# Side-chain substitutions in a minibinder against a predicted metal-binding protein

The site on this target, a predicted metal-binding protein, is largely polar: a glutamate-rich helix lies beside a strand and loops carrying further charged and amide side chains. A binder must compete with water for these groups and compensate for any that it buries. The starting design is a 91-residue minibinder. All structures and changes in binding described here are computed, not measured in the laboratory.

Target sequence, possibly a single domain of the protein: MGMKIGILHCLEATKVCAGCGCLDAFNLKKGSFTEYAKDDVLAAYFTCNGCKKQNCASPKEDKGMIEKVKRLQSEGIDVVHVGVCCENADGGFCERIEEIVEMIELKGIQIKNRTHV

Starting binder sequence: DPELREALRLAEEFIREARKLARRYGEPNSKVYAVIYLLKNGRYSVRFAARPKKSKKLRRFMAKINRITALPGKSLENAEEALNELKKEVQ

This is the structural model for those sequences.
């Protein structure tokens, strides 16, 4: 049985991003996916549920995010790649994404950077 | 467990060197930590995290260091590479 991979991407970016680059990279095993085999599958594709503008609940208080992270574990997700759209201009994860990554890591799920880039 | 011992060594060295660099940039209170976790396949993984808030140069450098640990390949080898790059900058 192959590995189950997830992709975490930025909700705000979905206003213009159709996901084509991330999906193409996974399907063709390009970018950050070059070491995956044919039987490894993309089993999760999800957003951060909010953008840091004002009035966003923290991920640890976001019932939807809590459920997503529980589901990643129950579905047997092995690794989550964090898309570049989740990074600040300086290349680090935005603060909300960093908190979500910590929640995922607490479930024993590996975090990898980026997808097609 | 020798793999866990190596992960702990890398994490401790990262924290020490990253704190030295943060102090040099005037940001001694930067959040610096490492995550060590046991994967389902029994291997260990390490992720470095340093989050300076002031210096743009330091933020960019540390983002580069943090990213190396999550590149394709073996986690502990990537962490060793990231630590070596950090040590070069500290020296």
């Amino acid at each position: 049985m192959g590995m189950k991979i997830g992709i975490l991407h930025c909700l705000e970016a979905t206003k213009v991003c159709a996901g084509c680059g991330c999906l193409d990279a996974f399907n063709l095993k390009k970018g950050s996916f070059t070491e995956y085999a044919k039987d490894d599958v993309l089993a999760a594709y999800f957003t951060c549920n909010g953008c840091k503008k004002q009035n966003c609940a923290s991920p640890k208080e976001d019932k939807g995010m809590i459920e997503k992270v529980k589901r990643l574990q129950s579905e047997g997700i092995d690794v989550v790649h964090v898309g570049v759209c989740c990074e600040n201009a300086d290349g680090g994860f935005c603060e909300r994404i960093e908190e979500i990554v910590e929640m995922i890591e607490l479930k024993g799920i590996q975090i990898k950077n980026r997808t097609h880039v | 467990d020798p793999e866990l011992r190596e992960a702990l060594r890398l994490a401790e060295e990262f924290i020490r060197e990253a704190r030295k660099l943060a102090r040099r940039y005037g940001e001694p209170n930067s959040k610096v930590y490492a995550v060590i976790y046991l994967l389902k396949n029994g291997r260990y993984s390490v992720r470095f995290a340093a989050r300076p808030k002031k210096s743009k140069k330091l933020r960019r450098f540390m983002a580069k260091i943090n990213r190396i640990t999550a590149l394709p390949g073996k986690s502990l080898e990537n962490a060793e590479e990231a630590l070596n790059e950090l040590k070069k900058e500290v020296q």

## Round 1: K40V/A63Y

The K40V/A63Y variant is predicted to be a far weaker binder than the starting design, which remains the working design. Binder loop residue Lys40 originally forms a salt bridge with target Asp78, while Ala63 in helix 2 rests against target Gly91. Lost charge pairing or crowding could be responsible, but the variant cannot be placed reliably.

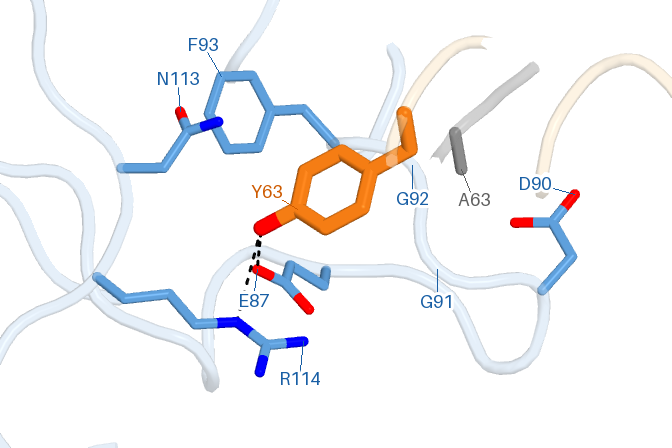
A63Y, with the old side chain gray, the new one orange and target residues, including Asp90, Gly91 and Asn113, blue. Throughout, dashed lines are the polar contacts of just the one model drawn; the description keeps to bonds found in a majority of the models.

## Round 2: L39M/R47F

L39M/R47F counts as a loss for predicted binding and is dropped. Binder Leu39 in strand 1 originally contacts target Gln110, and Arg47 in strand 2 pairs with target Glu98 and Glu105. Phenylalanine cannot form those salt bridges, although the new binding geometry is uncertain and neither substitution is isolated.

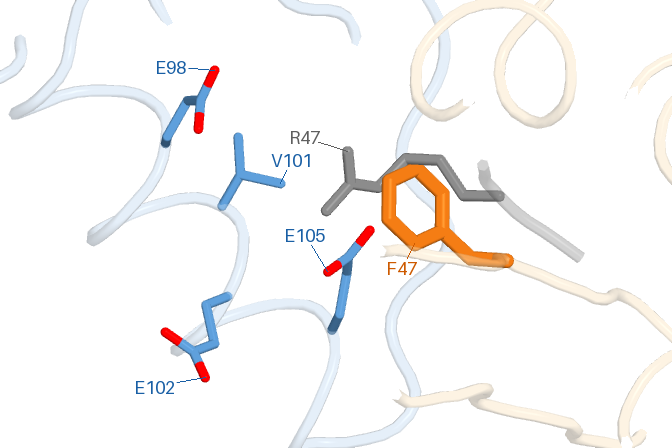
R47F beside target Glu98, Val101, Glu102 and Glu105.

## Round 3: S45L

All told, the S45L variant is expected to bind more weakly, so Ser45 stays. This strand 2 serine hydrogen-bonds to target Gln110. Leucine removes the hydroxyl and adds bulk, a plausible cause that remains unconfirmed without a dependable model of the complex.

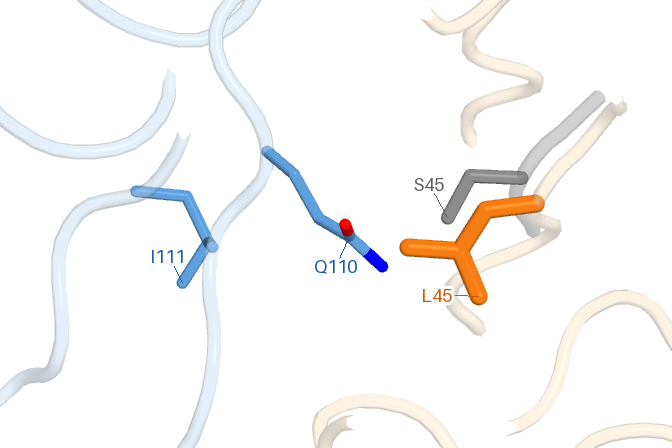
S45L laid onto the earlier design's pose, beside target Gln110 and Ile111.

## Round 4: A49F

With A49F, the binder's predicted hold on the target is weaker, and alanine is retained. Ala49 in strand 2 only grazes target Glu98. No trustworthy arrangement emerges for the variant, but a large nonpolar ring may suit this acidic neighbourhood poorly.

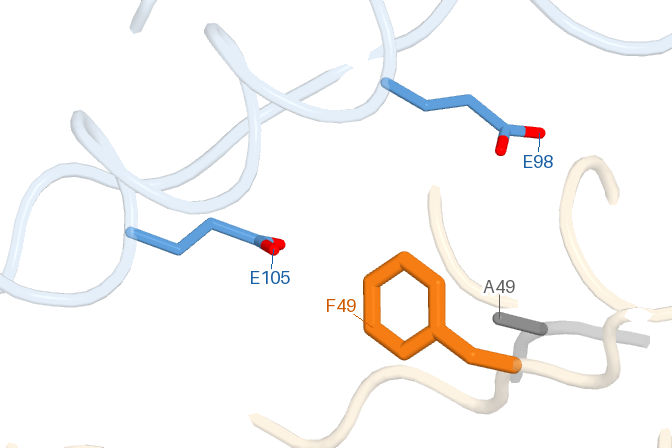
A49F near target Glu98 and Glu105.

## Round 5: A49R

The A49R variant is about equal to the working design in predicted binding and is not adopted. Unlike alanine, arginine forms salt bridges with target Glu98 and Glu105. Meanwhile, binder Tyr33 shifts its hydrogen bonding from target Glu98 and Glu102 to Glu105, and binder Tyr37 loses its packing against Glu105. The added charge may simply redistribute interactions among glutamates already engaged.

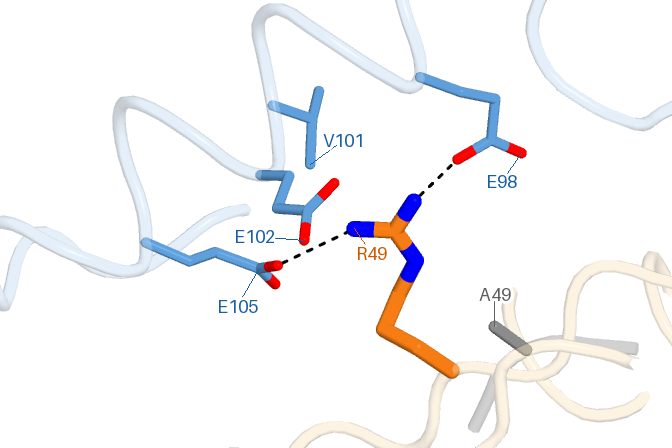
A49R with target Glu98, Val101, Glu102 and Glu105.

## Round 6: R47M

R47M is a setback for computed binding, and Arg47 is kept. Methionine lies against target Ile111 but forfeits the salt bridges to Glu98 and Glu105, and binder Tyr33 again switches to Glu105. This single substitution suggests that a long nonpolar chain cannot replace the positive charge here.

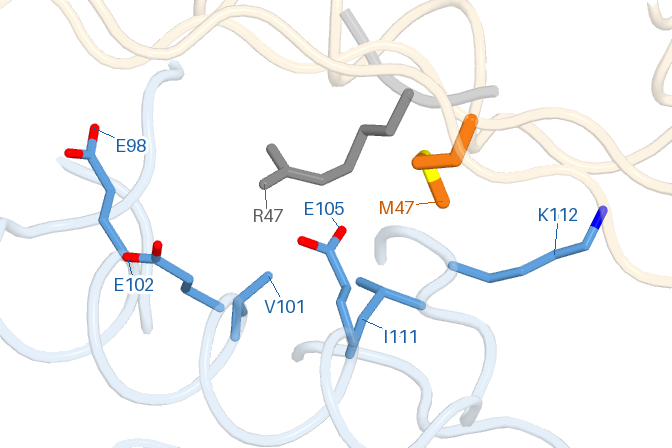
R47M among target residues including Glu98, Glu105 and Ile111.

## Round 7: E6R/M62F

Overall, the E6R/M62F variant is predicted to bind more strongly and becomes the working design. Neither binder position 6 in helix 1 nor position 62 in helix 2 touches the target consistently, before or after. Binder Asn66 does gain a hydrogen bond to target Asn113. Altered helix packing or a more positive net charge might help, but direct contacts do not explain the gain, and neither substitution can be credited alone.

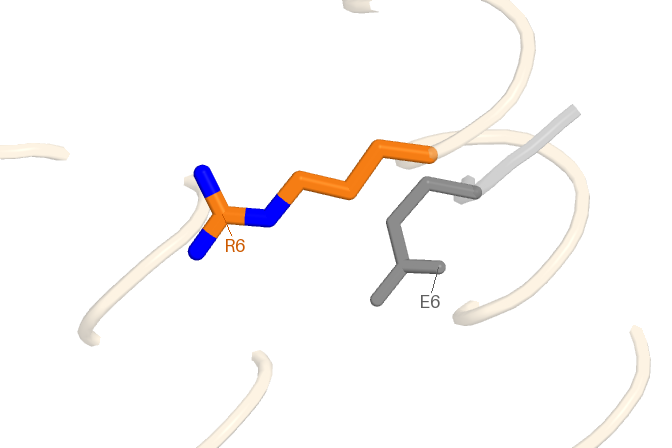
E6R, with no target residue close enough to be drawn.

## Round 8: A70S

In the A70S variant, the binder's modelled hold is far stronger, and the substitution is carried forward. Ala70 in helix 2 sits against target Lys112 and Asn113. Serine preserves that fit and adds hydrogen bonds to the backbone and side chain of Asn113. Its hydroxyl probably satisfies these polar groups while demanding little extra room.

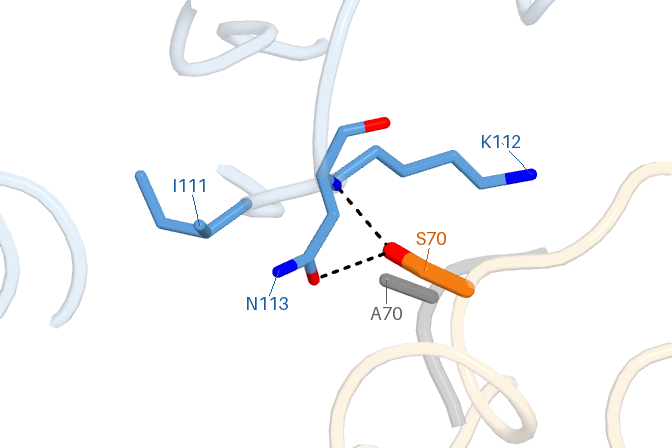
A70S beside target Ile111, Lys112 and Asn113.

## Round 9: V35R

The V35R variant is a weaker predicted binder than the working design and is set aside. Binder Val35 in strand 1 leans on target Glu105, whereas arginine forms a salt bridge with Glu98. Among other shifts, binder Lys31 loses its salt bridge to target Glu102, and binder Tyr37 moves from target Ile109 and Gln110 to Leu106. The rearrangement appears to cost more than the new ion pair returns.

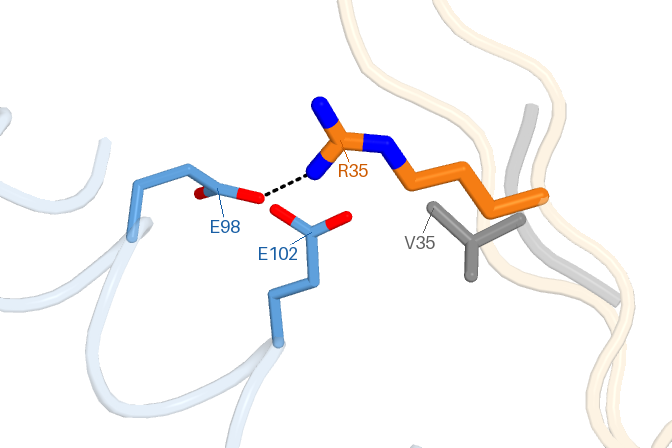
V35R near target Glu98 and Glu102, with the old binder laid onto the new pose.

## Round 10: R47H/R60M

R47H/R60M registers as a loss in predicted binding and is discarded. Binder Arg47 now pairs with target Glu105 and contacts Ile111, while histidine offers only a hydrogen bond to Glu105. In helix 2, Met60 touches target Asp90 as Arg60 does. The lost salt bridge is the likelier cause, given R47M, though R60M may contribute.

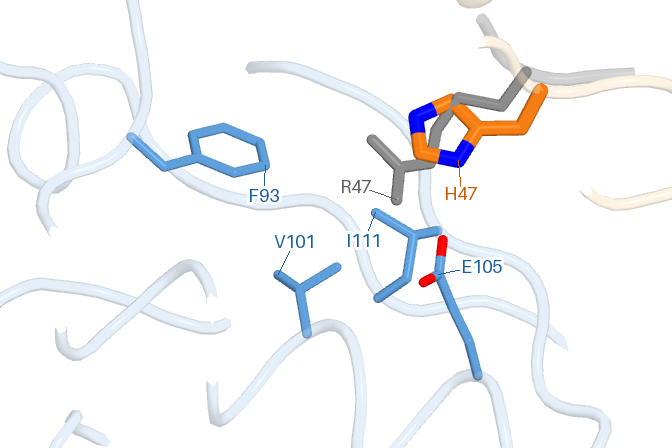
R47H with target Phe93, Val101, Glu105 and Ile111.

## Round 11: L39F/N66S

On balance, the L39F/N66S variant is computed to bind far more weakly and is not kept. Binder Leu39 by now only brushes target Gln110, and phenylalanine packs against both Gln110 and Met3. However, the shorter Ser66 in helix 2 loses the hydrogen bond to target Asn113, and binder Val35 and Lys40 lose packing against target Glu105 and Asp78, respectively. Either substitution could account for the decline.

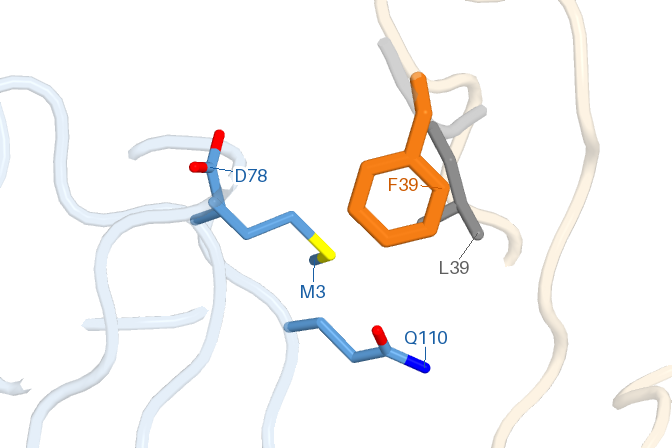
L39F beside target Met3, Asp78 and Gln110.

## Round 12: K31H/S70Y

With K31H/S70Y, the expected hold on the target is far weaker, so the working design stands. At binder loop position 31, histidine reduces the salt bridge with target Glu102 to a hydrogen bond. Binder Tyr70 extends its packing to target Ile111 but lacks serine's hydrogen bonds to Asn113, and binder Arg67 loses its packing on Asn113. Both substitutions plausibly weaken polar pairing.

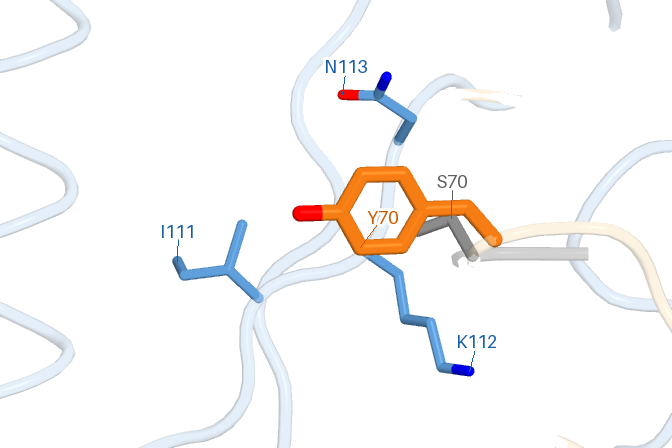
S70Y against target Ile111, Lys112 and Asn113.

## Round 13: R51Y

The R51Y variant is predicted to be a stronger binder than the working design and replaces it. Tyrosine at this loop position keeps arginine's packing against target Glu98 but gives up salt bridges to Glu98 and Glu102. Elsewhere, binder Lys53 gains a salt bridge to target Glu95 and binder Tyr33 a hydrogen bond to target Glu105, while binder Val35 and Arg60 lose packing contacts. The benefit may therefore be indirect, arising from a repositioned loop.

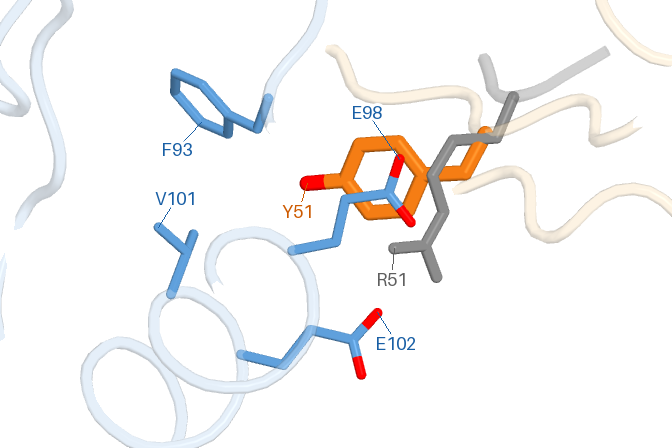
R51Y near target Phe93, Glu98, Val101 and Glu102.

## Round 14: E12I/S70N

E12I/S70N is unfavorable for modelled binding and is dropped. Binder position 12 in helix 1 has no persistent target contact with either side chain. Binder Asn70 still packs against target Lys112 and Asn113, but hydrogen-bonds to the Asn113 side chain instead of its backbone. The salt bridges from binder Lys31 and Lys53 also disappear. The backbone bond may matter, although an effect of E12I cannot be excluded.

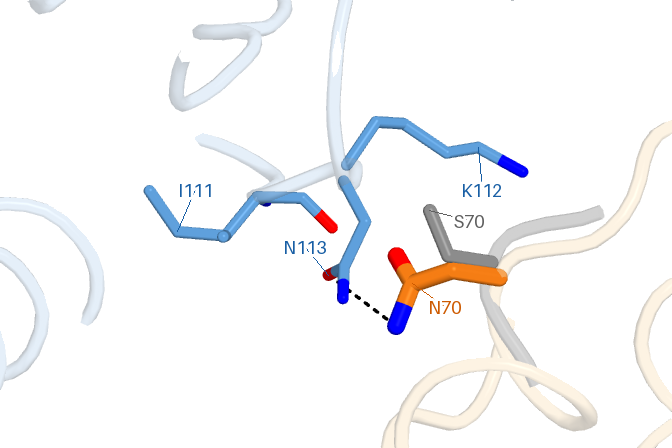
S70N with target Ile111, Lys112 and Asn113.

## Round 15: S70F

All told, the S70F variant is predicted to bind more weakly, and Ser70 stays. Phenylalanine adds contact with target Ile111 but cannot hydrogen-bond to the Asn113 backbone. Binder Arg67 and Pro72 also lose packing against target Arg114 and Glu35, respectively. Made alone, this substitution supports the inference that a small hydroxyl side chain serves better here than aromatic bulk.

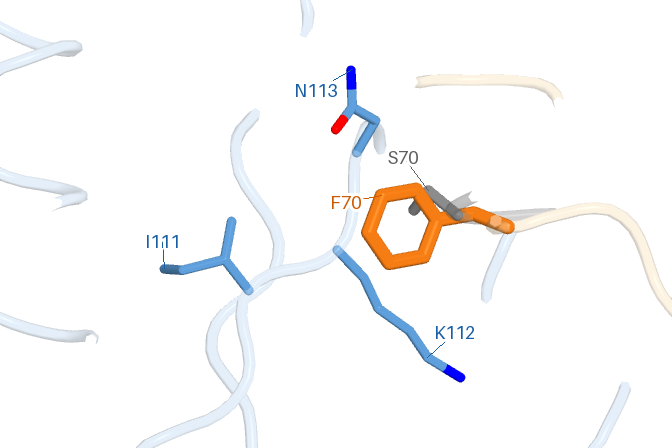
S70F next to target Ile111, Lys112 and Asn113.

## Round 16: K56L

In the K56L variant, the binder's computed hold is essentially unchanged, and lysine is retained. Lys56 in helix 2 scarcely reaches target Asp90, whereas leucine packs against it, as binder Arg60 now does too. Nonpolar contact with a carboxylate side chain probably offers little.

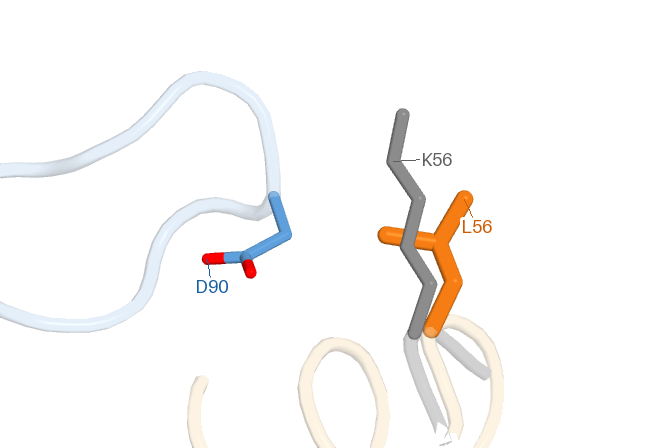
K56L beside target Asp90.

## The final design and what the target favors

The best design carries E6R/R51Y/M62F/A70S. It is predicted to bind far more strongly than the starting design, and its interface is modelled with confidence.

Final binder sequence: DPELRRALRLAEEFIREARKLARRYGEPNSKVYAVIYLLKNGRYSVRFAAYPKKSKKLRRFFAKINRITSLPGKSLENAEEALNELKKEVQ

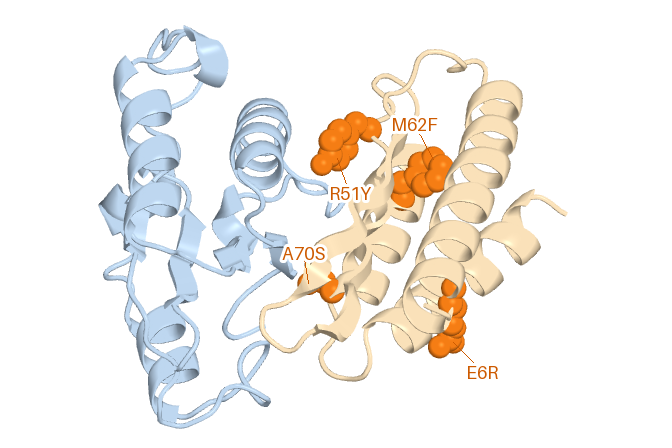
The final complex, with the target pale blue, the binder pale orange and the side chains that differ from the start as orange spheres.

Along the target strand, the predictions favor closely fitted hydrogen bonding. The clearest case is a small hydroxyl at binder position 70, reaching the backbone of target Asn113. Binder Asn66, Ser45 and Tyr37 add bonds to target Asn113, Gln110 and the Ile111 backbone, respectively.

Opposite the acidic helix and loops, the predictions favor well-placed positive side chains, particularly binder Arg47 facing target Glu105. Binder Lys31, Lys40, Lys53 and Arg59 supply further salt bridges, while tyrosines at 33 and 51 lie against target Glu102 and Glu98. E6R/M62F is favored as a pair, for unresolved reasons.

The predictions disfavor aromatic bulk at binder positions 49 and 70, leucine at 45 and loss of the charge at 47. Extra salt bridges do not necessarily improve predicted binding: arginine adds nothing at 49, is detrimental at 35 and is outperformed by tyrosine at 51.